A tyrosine on one strand of the target, an SMI1/KNR4 family protein from Paenibacillus, met both helix 1 and helix 3 of a 66-residue minibinder. No binder here was made or tested; all structures and binding effects were predicted.

Target: MLNISEIRQLFKLNGLSFTHGLTNEEFKQIEKTYDLRFPPDLREMLSHMLPIGHGFPIWRDLSQRGIASMRQYLNMPLEGILFDVQYNQFWYPAWGERPEDNKAALEMARQQYAKVPPLVPLYNHRYMPTEPYEVGNPVLSVYQTDVIVYGANLEDYLQIEFNRKPYEDMDFASVKPIEFWLDLDRTI

Starting binder: MSRLRKKLINDALDEVLELIRKYPSGEELFNKIYSVLVAYAKKVGDPEDEFFEIIAEMLPYRLARQ

A model of the two together, with the target as the first chain:
Amino acid sequence: MLNISEIRQLFKLNGLSFTHGLTNEEFKQIEKTYDLRFPPDLREMLSHMLPIGHGFPIWRDLSQRGIASMRQYLNMPLEGILFDVQYNQFWYPAWGERPEDNKAALEMARQQYAKVPPLVPLYNHRYMPTEPYEVGNPVLSVYQTDVIVYGANLEDYLQIEFNRKPYEDMDFASVKPIEFWLDLDRTI
Amino acid sequence: MSRLRKKLINDALDEVLELIRKYPSGEELFNKIYSVLVAYAKKVGDPEDEFFEIIAEMLPYRLARQ
């Protein structure tokens, strides 16, 4: 179970802002709009407090501009993968043989990406996988094909990111082996 | 440590990208980036010139997505 009062204190101590949490109706609208499902622990946190300010997803803004901005944010991991396919010779081994034609390689990468665990943004380039649907999925920094574990789970991540806990104290052995994403993590 | 070093390099890139977004180009931006990189080089334990080379190699890939 998350300690919401501790998370709020952590935000205040680090000069971070938050507002009242998302309602059940807001969750229904957001999940329908973006065709996503919040991991249960992230949903719990967001129901009690919604982080605001630079770097945080603007979930509550369902205006046309807000939705366009969030769709871009949600798509950033795919765009980063495709950038590395095109310009940095990235090819995930389980996808089989890379097509010689770059346009074909990008199309195949898009098709294969549809099968990997989806990501939900948390803060800047930090994301949580939404599969498996359970508490305790890791928080990952994802920028192109550079994947780094930033927390073994949500609470661990928040303590590390906002200076309550040193990164070295993470129990890396407990990090769930999320398909695709953890195969890209060079810290393991 | 490799894990901590890789994480600190990633943090430094994030801060540099934020500075580029926030400040117009010029001497003020350069000085702020320099200060951030010096602080991270110290945290990582690298000589400044070696650390600056790592950031200079990685930063263009990050900027190309903007």

That tyrosine was Y143. Each trial changed the template, meaning the best design so far, and was compared with it.

## Trial 1: K7L, Y61P

Logged K7L and Y61P. Predicted affinity: much worse. In helix 1, K7 had rested against target Y150 and Y167; in helix 3, Y61 had touched target N88. The variant could not be placed reliably. Proline may have disrupted its helix, but neither change was isolated.

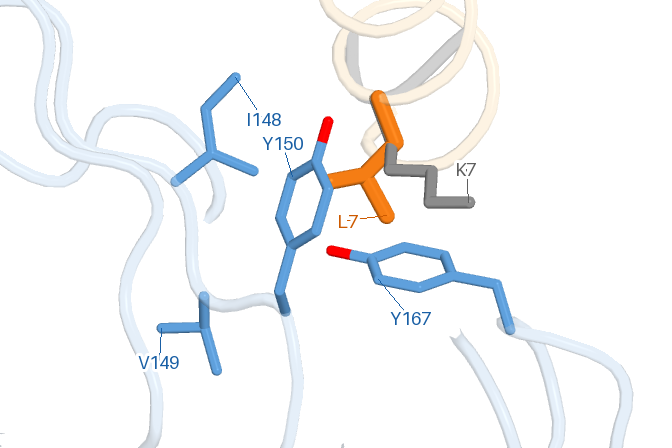
K7L overlaid on the template's pose near target Y150 and Y167, with the old side chain gray, the new orange and target residues blue. Dashes in these pictures mark polar contacts in a single prediction; a bond that most other predictions lack is treated as absent in the text.

## Trial 2: K6E, D11Y

With K6E and D11Y applied, binding was expected to weaken sharply. K6 had lain against target I148, R186 and T187, while D11 had formed a salt bridge with target R126 and a hydrogen bond with Y150. No dependable complex emerged; losing that bridge plausibly contributed.

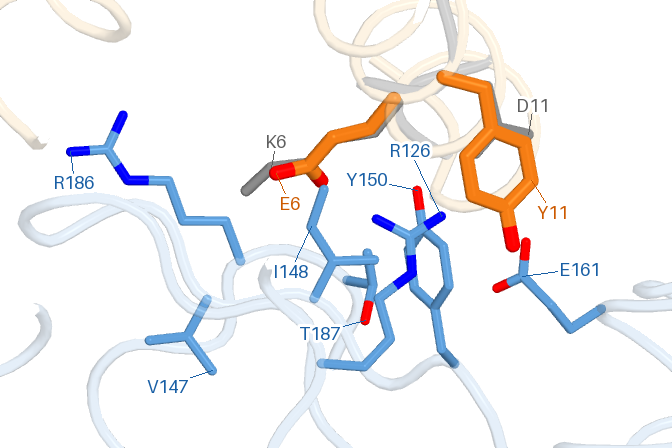
K6E and D11Y overlaid on the template's pose near target R126, Y150 and R186.

## Trial 3: R62Q

Predicted affinity for the R62Q variant went down. This helix 3 position still touched target Y143 but lost a backbone hydrogen bond to it. New contact between binder Y61 and target F83 apparently did not compensate.

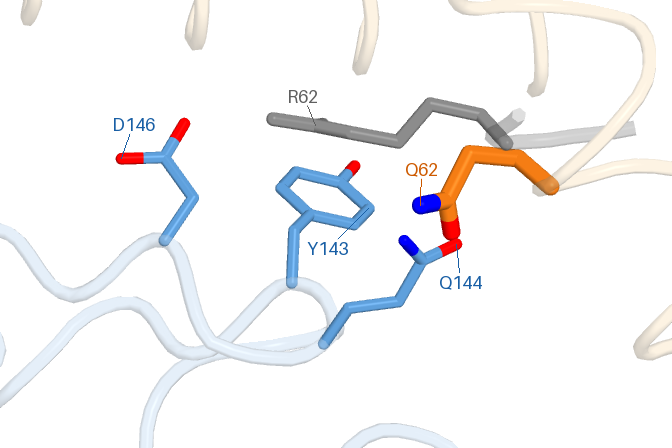
R62Q beside target Y143, Q144 and D146.

## Trial 4: K7L, R65A

Logged K7L and R65A. Computed affinity: far lower. In helix 3, R65 had hydrogen-bonded to the backbone of target M76 and leaned on Y143 and Q144. No reliable placement was found. K7L was shared with trial 1, making it suspect, though either change could have been responsible.

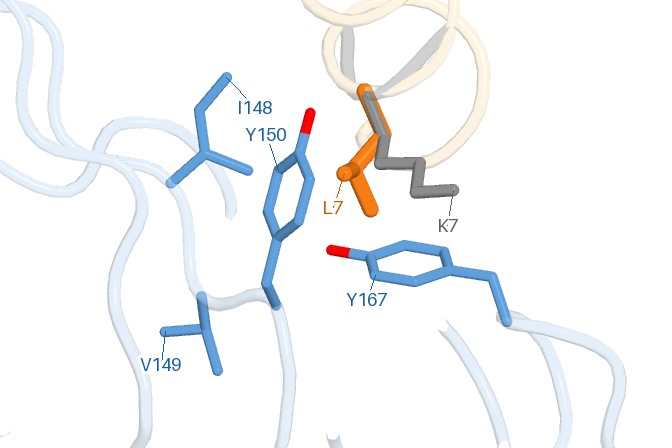
K7L overlaid on the template's pose near target I148, Y150 and Y167.

## Trial 5: E18M

With E18M applied, binding was expected to persist about unchanged, and the template stayed. On helix 1, E18 had hydrogen-bonded to target H54, which methionine only grazed. Binder K6 gained a hydrogen bond to the backbone of target I188, perhaps offsetting the loss.

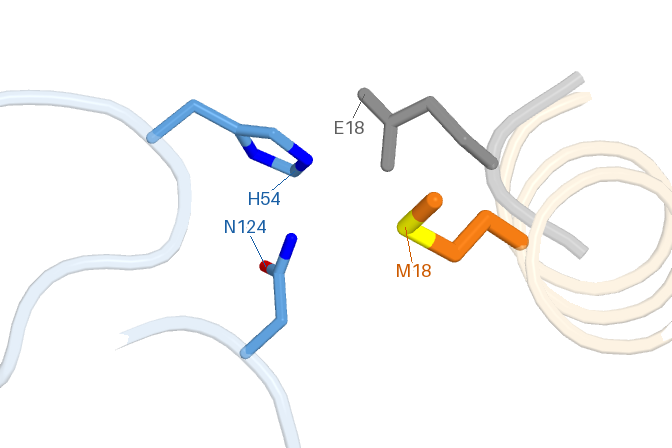
E18M beside target H54 and N124.

## Trial 6: K7F, L63A

Predicted affinity for the K7F, L63A variant fell. F7 touched target Y150, I160 and Y167 but lacked K7's backbone hydrogen bond to Y150. Binder D11 now sat near target E161, a possible repulsion. Position 63, in helix 3, had no consistent target contact either way.

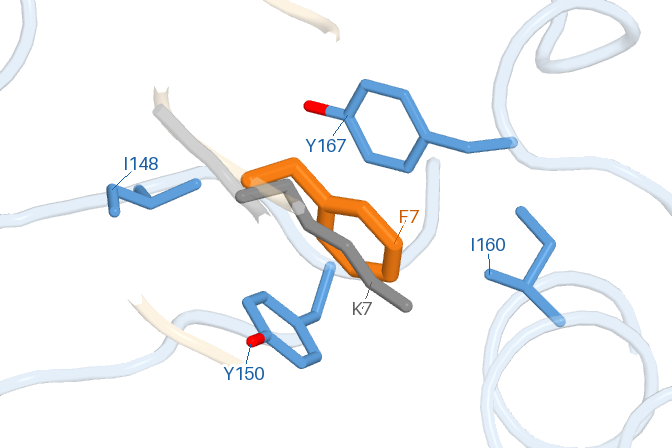
K7F among target Y150, I160 and Y167.

## Trial 7: N10H

Logged N10H. Predicted affinity: improved. On helix 1, N10 had hydrogen-bonded to target S141 and Y150. Histidine bonded to S141 and D146 and nestled against Y143 and I148, suggesting that a polar ring suited this partly polar, partly hydrophobic patch. Binder L13 and D14 also engaged target Y143, while R62 lost its backbone bond there. This became the template.

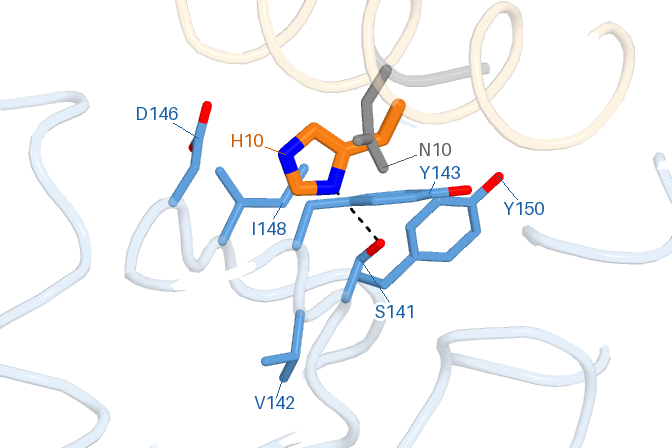
N10H among target S141, Y143, D146 and I148.

## Trial 8: M58F, R62Q

With M58F and R62Q applied in helix 3, binding was expected to strengthen. M58 had touched target D146; phenylalanine also reached Y143, plausibly a favorable meeting of rings. Q62 gave up target M76 and H125 but hydrogen-bonded to Q144. Unlike in trial 3, R62 had no backbone bond to target Y143 left to lose, which may have made its replacement easier. Both changes were carried forward, their separate effects unresolved.

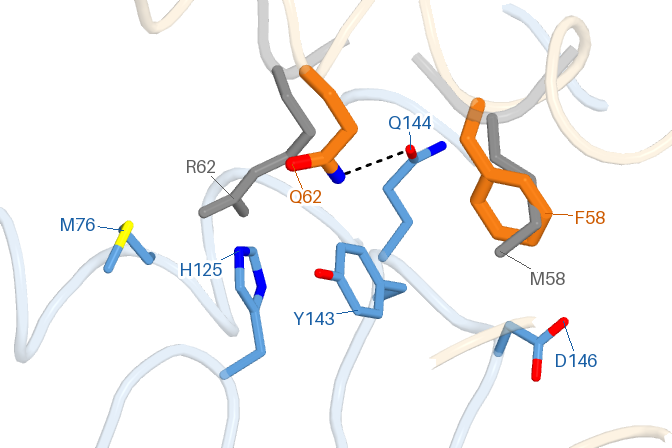
M58F and R62Q near target H125, Y143, Q144 and D146.

## Trial 9: H10A, D11Y

Predicted affinity for the H10A, D11Y variant dropped steeply. The changes removed the ring bonded to target S141 and D146 and the charge paired with target R126. No trustworthy complex was obtained, and either loss could have mattered.

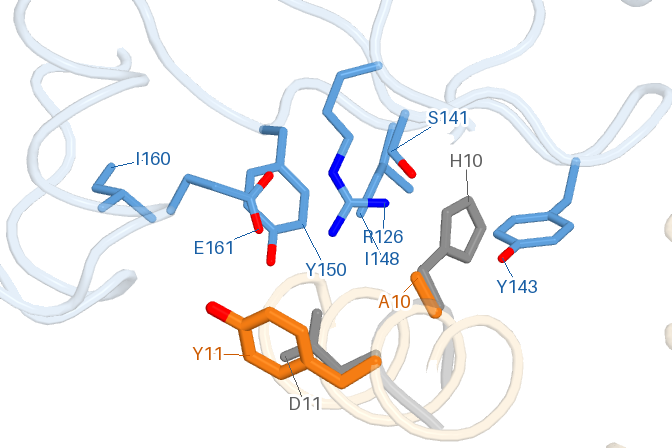
H10A and D11Y overlaid on the template's pose near target R126, S141 and Y150.

## Trial 10: R3A, F58Y

Logged R3A and F58Y. Modelled affinity: roughly maintained. Early in helix 1, A3 kept target Y167 and T187 but lost F172. Y58 preserved the ring's contacts and added a hydrogen bond to target D146. The effects may have been small or cancelled out; neither change was kept.

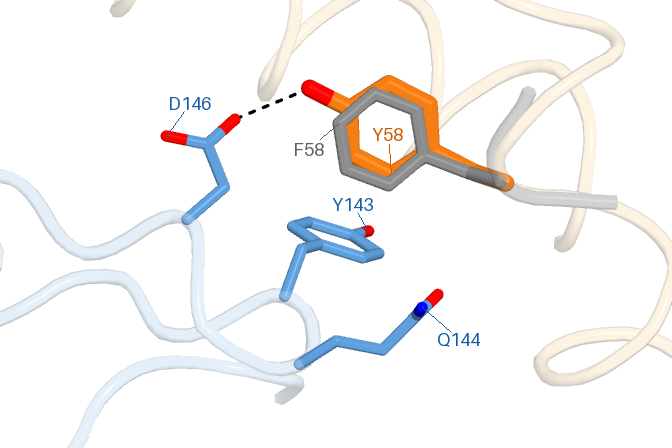
F58Y beside target Y143, Q144 and D146.

## Trial 11: R3F, F58V

With R3F and F58V applied, binding was expected to weaken. F3 kept target Y167 and F172 but left T187, as did binder K6. V58 exchanged target D146 for Q144, and binder Q62 came away from target Y143. Valine may have filled the space less well, though R3F could also have contributed.

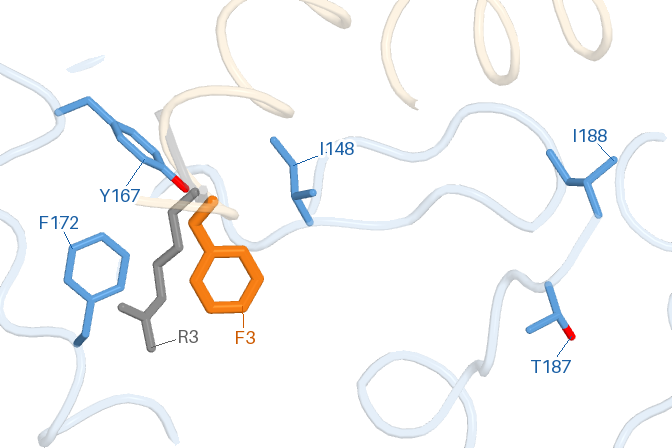
R3F near target Y167, F172 and T187.

## Trial 12: V44A, Y61F

Predicted affinity for the V44A, Y61F variant went up. F61 lost tyrosine's hydrogen bond to the backbone of target G80, but stayed against E79, G80, F83 and Q144 and added M76. Position 44, in helix 2, never settled against the target. A nonpolar ring suiting this patch seemed the likelier explanation, although it was not tried alone. Both changes entered the template.

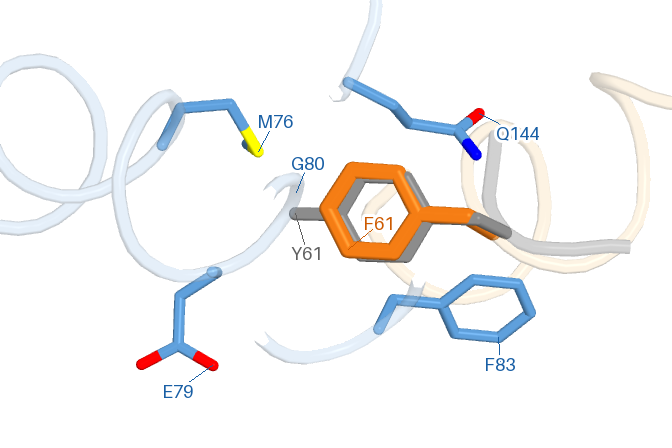
Y61F among target M76, E79, G80, F83 and Q144.

## Trial 13: N31D, D46I

Logged N31D and D46I. Predicted affinity: about the same. Neither position 31 in helix 2 nor position 46 in a loop held a target contact before or after, which probably explained the result. The template stayed.

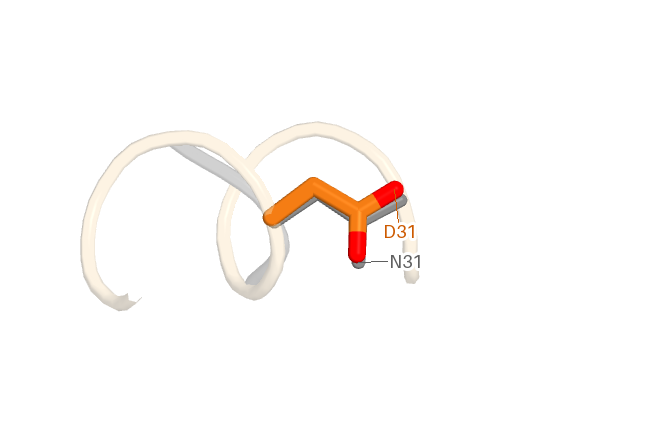
N31D, with no target residue near enough to draw.

## Trial 14: P60Y

With P60Y applied in helix 3, binding was expected to weaken. Tyrosine pressed against target F83, which proline had only brushed. However, binder H10 and Q62 lost their hydrogen bonds to target D146 and Q144, respectively, suggesting that the local gain disturbed the wider fit.

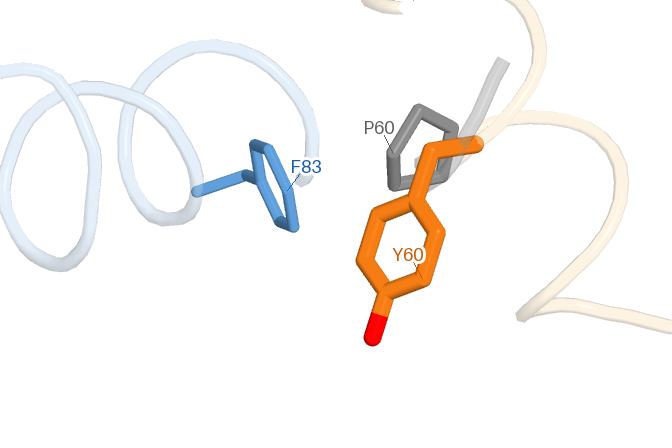
P60Y beside target F83.

## Trial 15: L13Y, L17M

Predicted affinity for the L13Y, L17M variant fell sharply. Both helix 1 positions still touched target Y143, and Y13 added a hydrogen bond to target D146. But binder D11 lost its salt bridge to target R126, and D14 its backbone bond to target Y143. Added bulk may have displaced the helix.

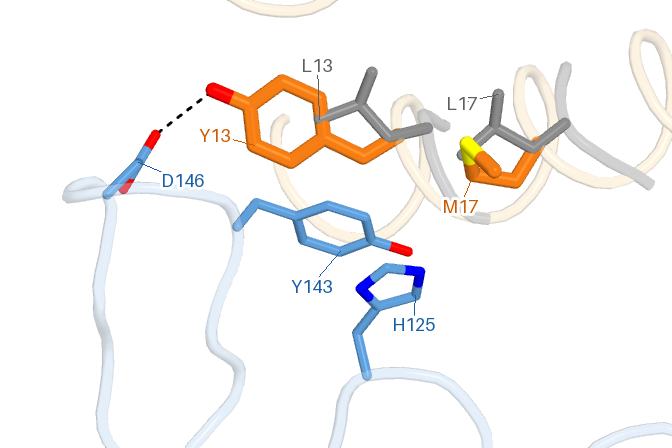
L13Y and L17M near target H125, Y143 and D146.

## Trial 16: H10V, L13V

Logged H10V and L13V. Computed affinity: much worse. V10 touched target I148 and Y150 but could not replace histidine's hydrogen bonds, and V13 scarcely reached target Y143. Valine's short reach and poor fit to helices may both have counted.

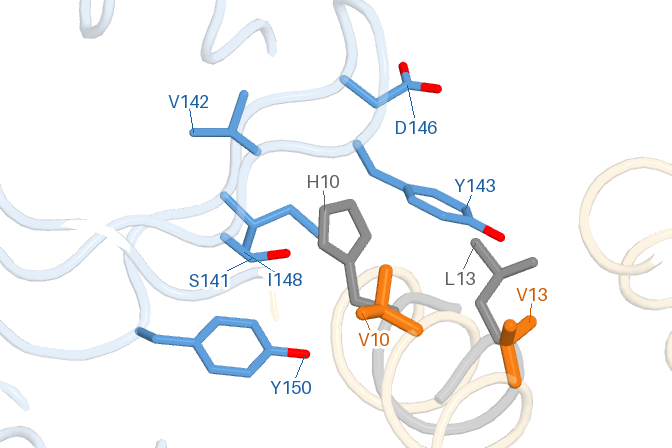
H10V and L13V near target S141, Y143, D146 and I148.

## Trial 17: L4E, F61K

With L4E and F61K applied, binding was expected to weaken greatly. In helix 1, E4 remained against target E168, placing acid beside acid. K61 kept target F83 and Q144 and reached N88, but left M76, E79 and G80. Binder H10 also lost its bond to target D146. Repulsion, lost ring packing or both could have been responsible.

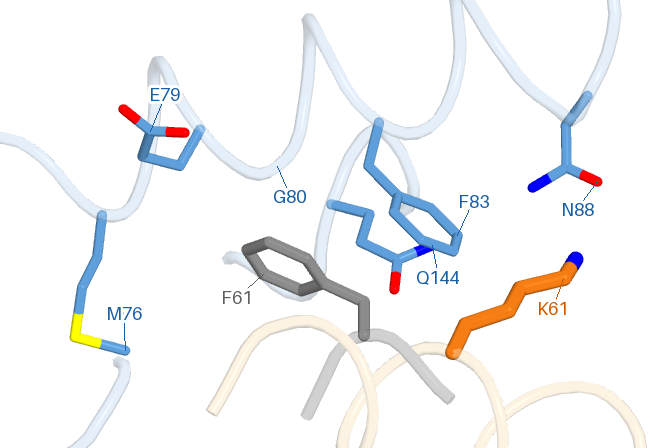
F61K near target M76, F83, N88 and Q144.

## The resulting design

The best design came from trial 12 and carried N10H, V44A, M58F, Y61F and R62Q. It was predicted to bind far better than the start, with a confidently modelled interface.

Final binder: MSRLRKKLIHDALDEVLELIRKYPSGEELFNKIYSVLVAYAKKAGDPEDEFFEIIAEFLPFQLARQ

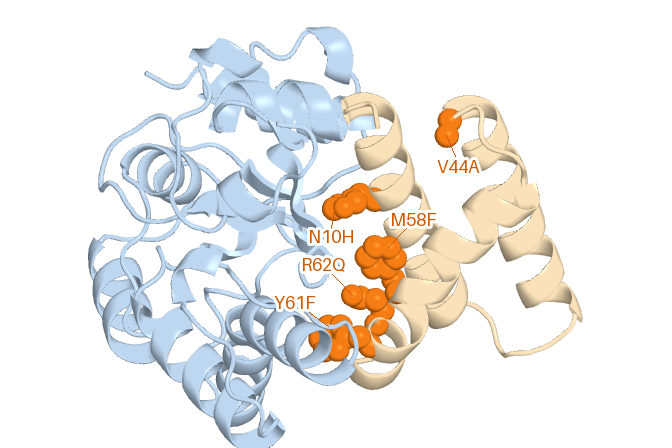
The final complex, with the target pale blue, the binder pale orange and side chains differing from the start as orange spheres.

## What the target wanted

On binder helix 1, the predictions favored histidine at 10, bonding to target S141 and D146, the only gain traced to a single change. They also supported keeping K7 against target Y150, an acid at 11 facing target R126, and leucines at 13 and 17 against target Y143, although this evidence came from paired changes.

On helix 3, they favored an aromatic ring at 58 against target Y143 and phenylalanine at 61 against target M76 and F83. Glutamine at 62 fitted alongside H10 and F58, but not in the starting design.

The predictions disfavored variants with small nonpolar residues at 10, hydrophobic residues at 7, tyrosine at 11, 13 or 60, or proline or lysine at 61. A new contact seemed of little use when it cost the polar bonds of binder H10 or D11.